A leucine sits in a loop of the DUF2442 domain-containing protein from Clostridium perfringens, a greasy side chain with aspartates close by on either side. That protein is our target, and the binder is a nanobody. Nothing here was tested at the bench: the structures and all effects on binding are computed.

Target: MFSNFTISDNFIIEFTTVAGAVLYFNLNPFLDLGDFKQLRNLELLYDCEIDELGGLNWSCGVSLSYDTLMAHAYRK

Starting nanobody: QVQLVESGGGLVQPGGSLRLSCAASGFSLRDALSSWVRQAPGEGFEWVSSISRSGSTYDGDSAKGRFTTSRDDAKNTLYLQMSNLQPEDTGVYYCATFRERSASDFELSWGQGTQVTVSS

Folding the sequences together gives this model.
């Protein structure tokens, strides 16, 4: 589970797990898909909440499940 | 029926090269976001690379400078060219696709994976 997340204007999402590990997710490949295109507007990009299952939900209607985030996460 | 079949894995010495393939059927890869993801023994998944619908490629830190992702739309096949392989690259490599069902609803599909083993 994630304890916190930050979205940067370069479309990289940084997650801190409850154990303190840092993971990254690159949103750029998704920006060509349907309503994910709306997230190129930074106001919409930042309008994002983490849900109780660990997924990310944007007010414009798109979401990424916890399983999707973890499958596409990477470490530095 | 949607199907993804990876192939091309095997045993290679450190410094070696492999080319992985992912043959897709039941949909066109040009309409999807396609990714390579790997899982080392006893570990979680790690994103390796993606190719967007438009054909732009994106690499995770582990892949930078060593791996090249490409897509052949005529053959409906995704490729991962790996070079300078190291023991840390050992794992099962999966292709995954993200396909639009509606503007806000997407389907994630996985292949069965292909084993890559880098051992001295």
């Amino acid at each position: 589970m994630f304890s916190n997340f930050t979205i940067s204007d370069n479309f990289i999402i940084e997650f801190t797990t409850v154990a303190g590990a840092v993971l990254y997710f690159n949103l750029n490949p998704f920006l060509d898909l349907g309503d994910f295109k709306q997230l190129r507007n930074l106001e919409l990009l930042y309008d994002c909440e983490i849900d109780e299952l660990g997924g990310l939900n944007w007010s414009c209607g798109v979401s990424l499940s916890y399983d999707t985030l973890m499958a596409h996460a990477y470490r530095k | 029926q949607v199907q993804l079949v990876e192939s091309g894995g095997g045993l290679v010495q450190p410094g070696g090269s492999l080319r992985l393939s992912c043959a897709a059927s039941g949909f066109s890869l040009r309409d999807a976001l396609s990714s390579w993801v790997r899982q080392a023994p006893g570990e979680g998944f790690e994103w390796v690379s993606s190719i967007s619908r438009s054909g732009s490629t994106y690499d995770g830190d582990s892949a930078k400078g060593r791996f090249t992702t490409s897509r052949d739309d005529a053959k409906n096949t995704l490729y991962l060219q790996m070079s300078n392989l190291q023991p840390e690259d050992t794992g099962v490599y999966y292709c995954a696709t993200f396909r639009e069902r509606s503007a806000s609803d997407f389907e994630l599909s996985w292949g069965q994976g292909t084993q890559v083993t880098v051992s001295s």

Numbering runs sequentially along each chain, with no antibody scheme. The leucine is the target's Leu33, and all three binding loops (CDRs) touch it at the start. Each mutant is made from the best nanobody so far, the parent sequence, and compared with it.

What does valine do in place of the nanobody's own Leu33, a CDR1 residue resting on the target's Pro29, Phe30 and Leu33? The modelled interface improves, and the mutation is kept. Valine holds the same partners, while binder Ser52, Arg53 and Phe98 gain contact with target Pro29, Asp32 and Phe36, respectively. A shorter hydrophobic side chain may let its neighbours settle closer.

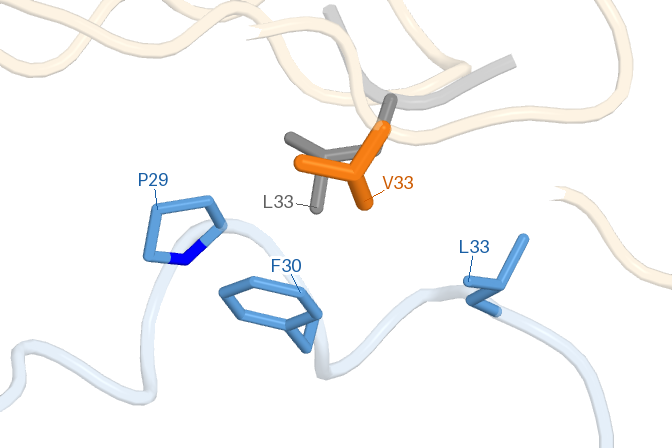
Valine (orange) in place of binder Leu33 (gray), with target Pro29, Phe30 and Leu33 (blue). Only one of the repeated predictions is pictured each time, with dashes for its possible hydrogen bonds; only those that persist from model to model count as bonds in the text.

How about serine in place of Arg30, proline in place of Arg53 and valine in place of Phe98? Arg30 (CDR1) has no lasting partner, Arg53 (CDR2) lies against target Asp32 and Leu33 near Lys37, and Phe98 (CDR3) spans target Phe30, Leu33, Phe36, Leu64 and Thr68. The modelled interaction gets stronger, so all three join the parent sequence.

Ser30 stays unengaged, Pro53 keeps Asp32 and Leu33, and Val98 retains only Phe30 and Leu33. Binder Glu100 takes over from Ala103 in hydrogen bonding to the backbone of target Asp35. Removing a positive charge near Lys37 may help, though no mutation can be credited alone.

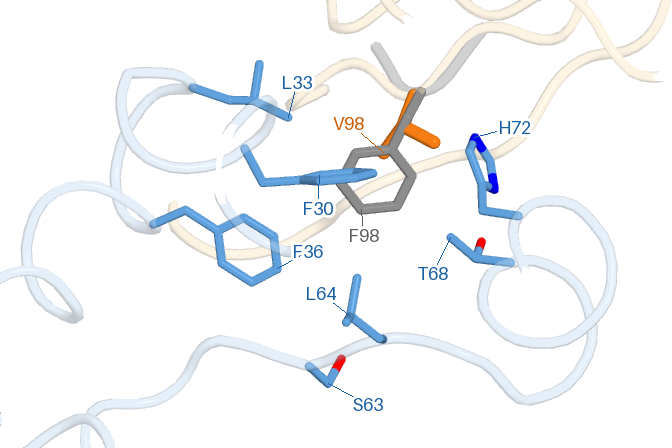
Valine in place of Phe98, with target residues including Phe30, Leu33 and Phe36.

What happens with glutamate in place of Ser104, which hydrogen bonds from CDR3 to target Asp35 and touches Val62? The modelled interface holds level, and the parent sequence stands. Glutamate keeps a backbone hydrogen bond to Asp35 and reaches target Gly61, perhaps offsetting the cost of bringing like charges together.

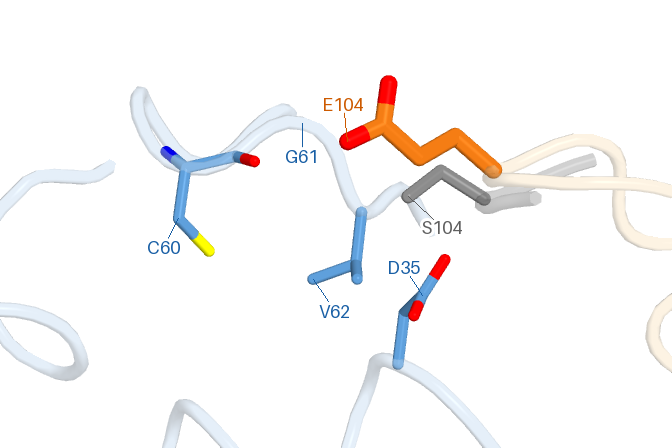
Glutamate in place of Ser104, beside target Asp35, Gly61 and Val62.

And with serine in place of Asp31, lysine in place of Ser35 and leucine in place of Ser54? In CDR1, Asp31 grazes target Leu33 and Ser35 hydrogen bonds to target His72; in CDR2, Ser54 bonds to target Asp32. The modelled interface deteriorates sharply, leaving no reliable placement for the nanobody. A long, charged lysine may not fit beside His72, but that is conjecture.

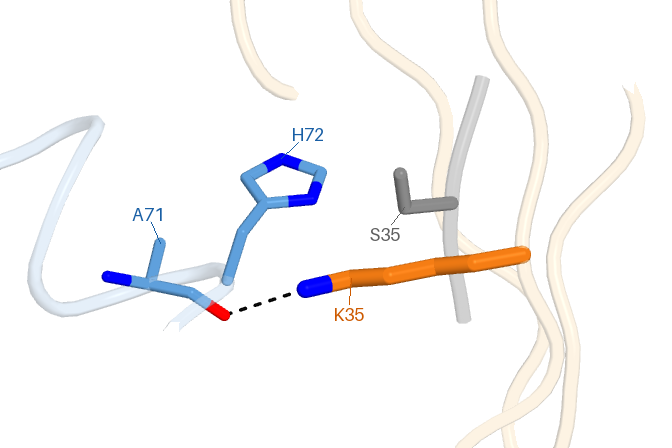
Lysine in place of Ser35, with target Ala71 and His72.

What follows from leucine in place of Val33, histidine in place of Pro53 and aspartate in place of Glu100? Val33 covers target Pro29, Phe30 and Leu33, Pro53 meets Asp32 and Leu33, and CDR3's Glu100 holds Asp35. The modelled interaction gets much weaker. Both the leucine and the histidine miss target Leu33, and the shorter aspartate finds no stable partner. Binder Ser52, Ser104 and Phe106 also shed contacts, suggesting a looser fit overall.

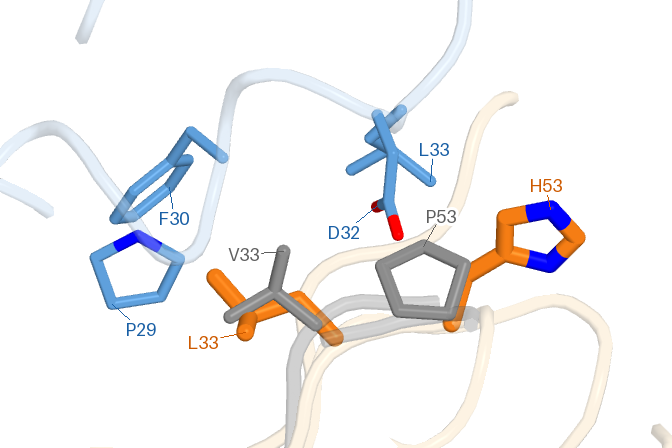
Leucine in place of Val33 and histidine in place of Pro53, with target Pro29, Phe30, Asp32 and Leu33.

How does a mutant fare with alanine in place of Tyr58, asparagine in place of Ala103 and tyrosine in place of Phe106? Tyr58 (CDR2) leans on target Asn28 and Pro29; in CDR3, Ala103 brushes target Asp35 and Phe106 nestles among Leu33, Phe36 and Val62. Little changes in the modelled interaction, and nothing is adopted. Ala58 keeps only Pro29, and Asn103 has no regular contact. Tyr106 hydrogen bonds to Asp35 as binder Glu100 lets go, so gains and losses may cancel.

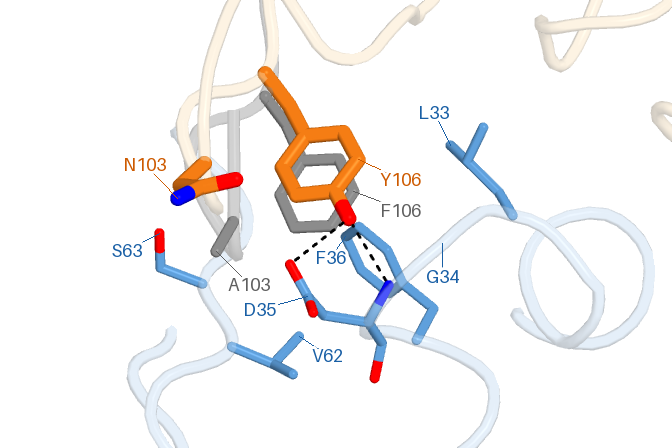
Tyrosine in place of Phe106 and asparagine in place of Ala103, near target Leu33, Asp35 and Phe36.

What about tyrosine in place of Phe106 alone, against that same hydrophobic patch? The modelled interface is about as good as before, and phenylalanine stays. Tyrosine leaves target Val62 and bonds to the Asp35 backbone while binder Glu100 loses its bond there, apparently an even trade.

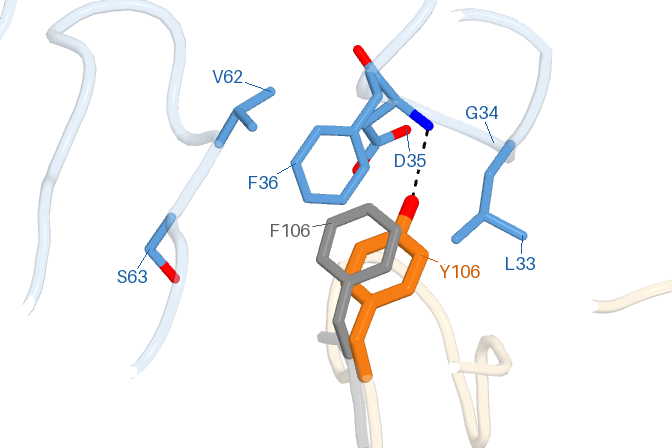
Tyrosine in place of Phe106, with target Leu33, Asp35, Phe36 and Val62.

What if that tyrosine comes with isoleucine in place of Val33, over target Pro29, Phe30 and Leu33, and histidine in place of Ser35, the partner of target His72? The modelled interaction becomes far weaker, with no trustworthy pose. Since tyrosine alone is tolerated, suspicion falls on the added bulk in CDR1.

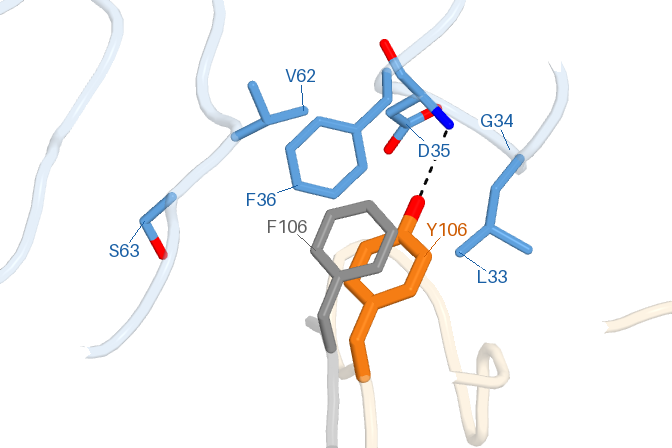
This mutant's tyrosine in place of Phe106, with target Leu33, Asp35 and Phe36.

Where do valine in place of Ser52, histidine in place of Tyr58 and leucine in place of Phe106 lead? Ser52 (CDR2) touches target Pro29 and hydrogen bonds to Asp32; Tyr58 covers Asn28 and Pro29, and Phe106 the hydrophobic patch. The modelled interface deteriorates. His58 preserves its contacts, but Leu106 loses Val62 and Val52 cannot bond to Asp32. Binder Pro53 also comes away from the target and Ser54 loses a bond to Asp32, pointing to a disturbed CDR2 as the likely cause.

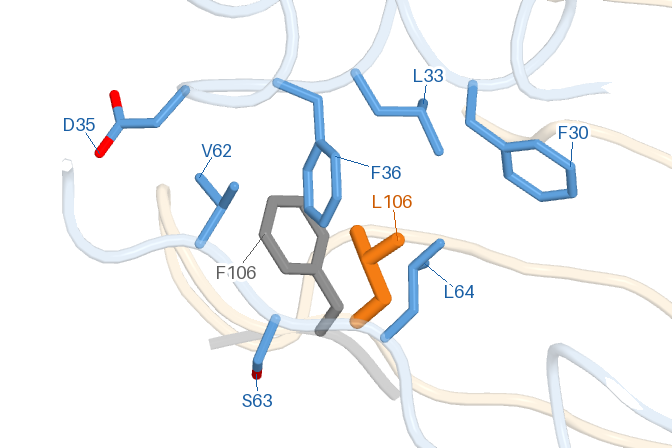
Leucine in place of Phe106, with target Leu33, Phe36 and Val62.

What comes of aspartate in place of Val33, serine in place of Pro53 and glycine in place of Tyr58, which together line the target from Asn28 to Leu33? A large deterioration of the modelled interface follows, and no dependable arrangement emerges. Putting a charge against Pro29 and Phe30 is probably costly, as may be stripping away nearby nonpolar surface.

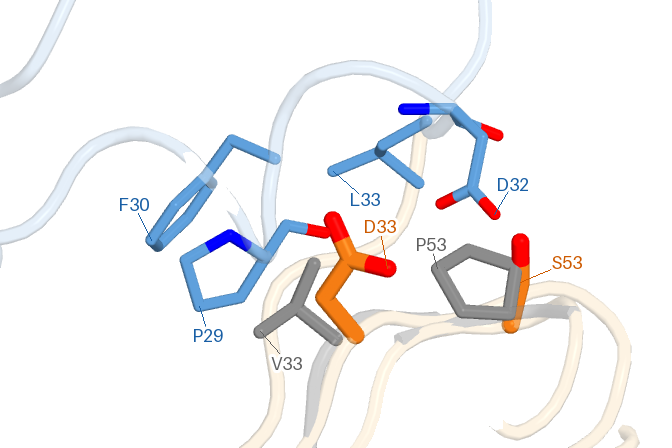
Aspartate in place of Val33 and serine in place of Pro53, overlaid on the parent's pose with target Pro29, Phe30, Asp32 and Leu33.

How does methionine do in place of Ser54, a hydrogen bond partner of target Asp32? The modelled interaction is essentially unchanged, and serine remains. Methionine simply rests against Asp32, so hydrogen bonds from this position seem dispensable.

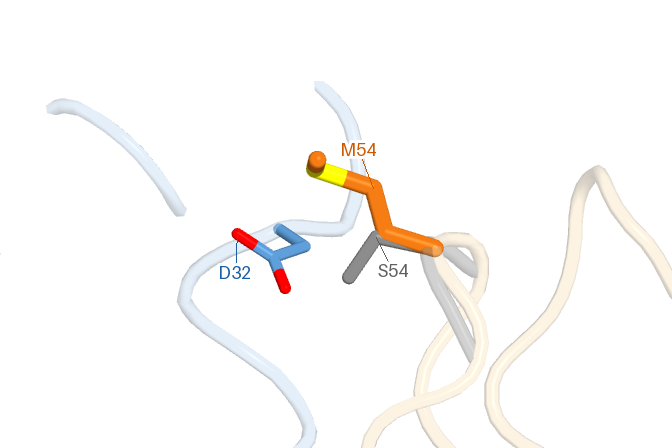
Methionine in place of Ser54, beside target Asp32.

What is the effect of isoleucine in place of Phe106, the ring touching target Leu33, Phe36 and Val62? The modelled interface neither improves nor deteriorates appreciably, so the parent sequence carries on. Isoleucine reaches only Phe36, and binder Ser104 loses its bonds to target Asp35. The contacts do not explain why this costs so little.

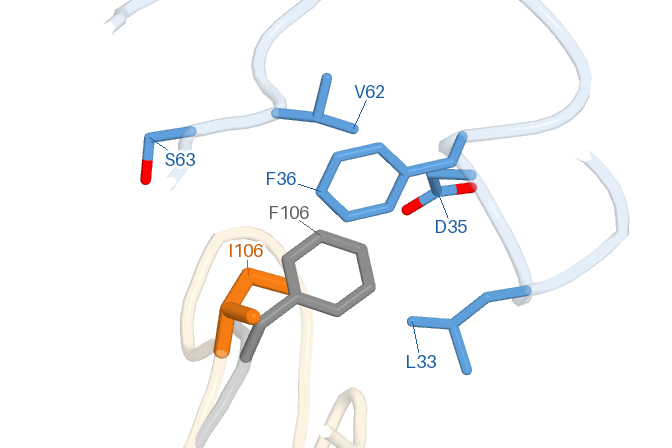
Isoleucine in place of Phe106, with target Leu33, Phe36 and Val62.

And arginine in place of Tyr58, over target Asn28 and Pro29? The modelled interaction stays about as strong, and tyrosine is retained. Arginine meets the same residues, its long stem plausibly standing in for the ring.

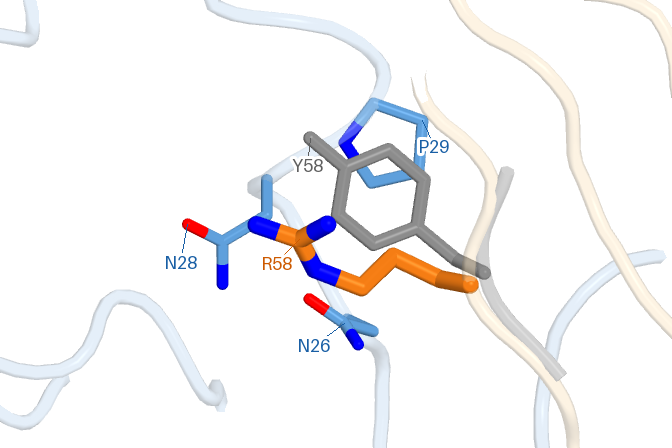
Arginine in place of Tyr58, with target Asn26, Asn28 and Pro29.

What does arginine do in place of Ser104, next to target Asp35 and Val62? It makes no real difference to the modelled interface and is not kept. Arginine touches target Gly61 and gives up serine's hydrogen bonds without forming a salt bridge to Asp35, which may be why the opposite charge brings no gain.

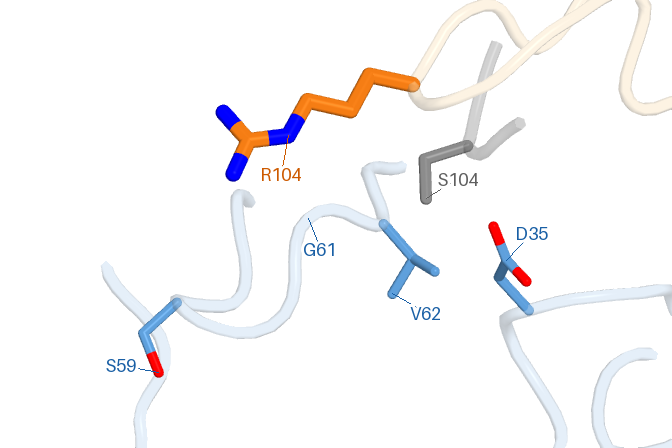
Arginine in place of Ser104, with target Asp35, Gly61 and Val62.

How about tryptophan in place of Phe106, amid target Leu33, Phe36 and Val62? The modelled interaction holds steady, as does the parent sequence. The larger ring finds the same partners while binder Val98 loses target Leu33 and Glu100 releases Asp35, so extra size seems to buy nothing.

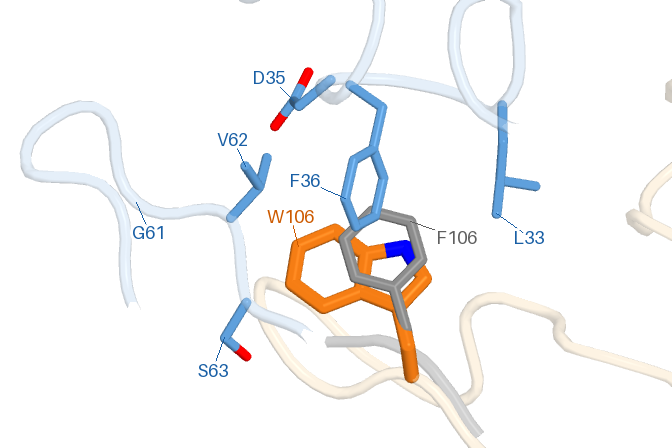
Tryptophan in place of Phe106, with target Leu33, Asp35, Phe36 and Val62.

What happens with methionine in place of Val33, tyrosine in place of Ser52 and isoleucine in place of Ser104? Val33 and Ser52 share target Pro29, and the serines bond to target Asp32 and Asp35, respectively. The modelled interface deteriorates badly, and the nanobody's position becomes uncertain. Crowding around Pro29 is a plausible cause, although none of these mutations is tested separately.

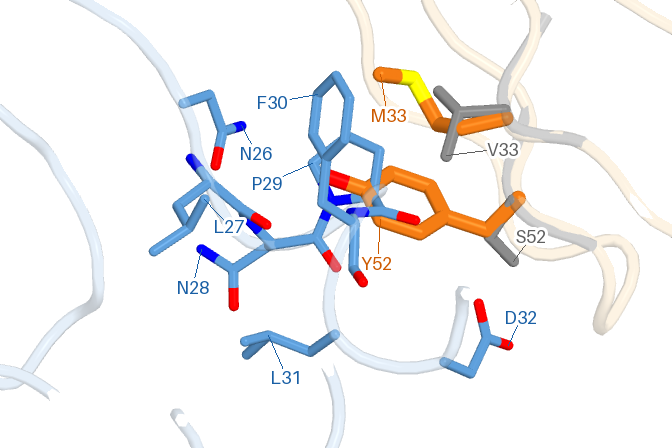
Methionine in place of Val33 and tyrosine in place of Ser52, overlaid on the parent's pose with target Asn28, Pro29, Phe30 and Asp32.

The best design overall carries Ser30, Val33, Pro53 and Val98, and its confidently modelled interface is far better than the starting one.

Final nanobody: QVQLVESGGGLVQPGGSLRLSCAASGFSLSDAVSSWVRQAPGEGFEWVSSISPSGSTYDGDSAKGRFTTSRDDAKNTLYLQMSNLQPEDTGVYYCATVRERSASDFELSWGQGTQVTVSS

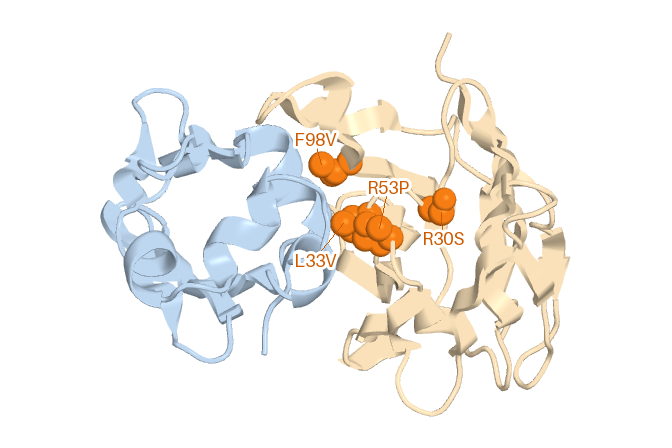
The whole final complex, with the target pale blue, the binder pale orange and side chains that differ from the start as orange spheres.

The predictions favor compact nonpolar side chains over the target's Pro29, Phe30 and Leu33. Valine at binder position 33 has the clearest support, while Pro53 and Val98 are supported only as a set with Ser30. Small polar residues appear to suit binder positions 35 and 52, where serines bond to target His72 and Asp32. The framework's hydrophobic Val37, Trp47 and Trp110, never varied, cover target Ala71, His72 and Tyr74.

Binder position 106 accepts aromatic rings or isoleucine against target Phe36, and positions 54, 58 and 104 tolerate quite different chemistry without gain. The changes to avoid, judging from combined mutations, are extra bulk or charge at binder positions 33 and 35, and larger side chains at 52.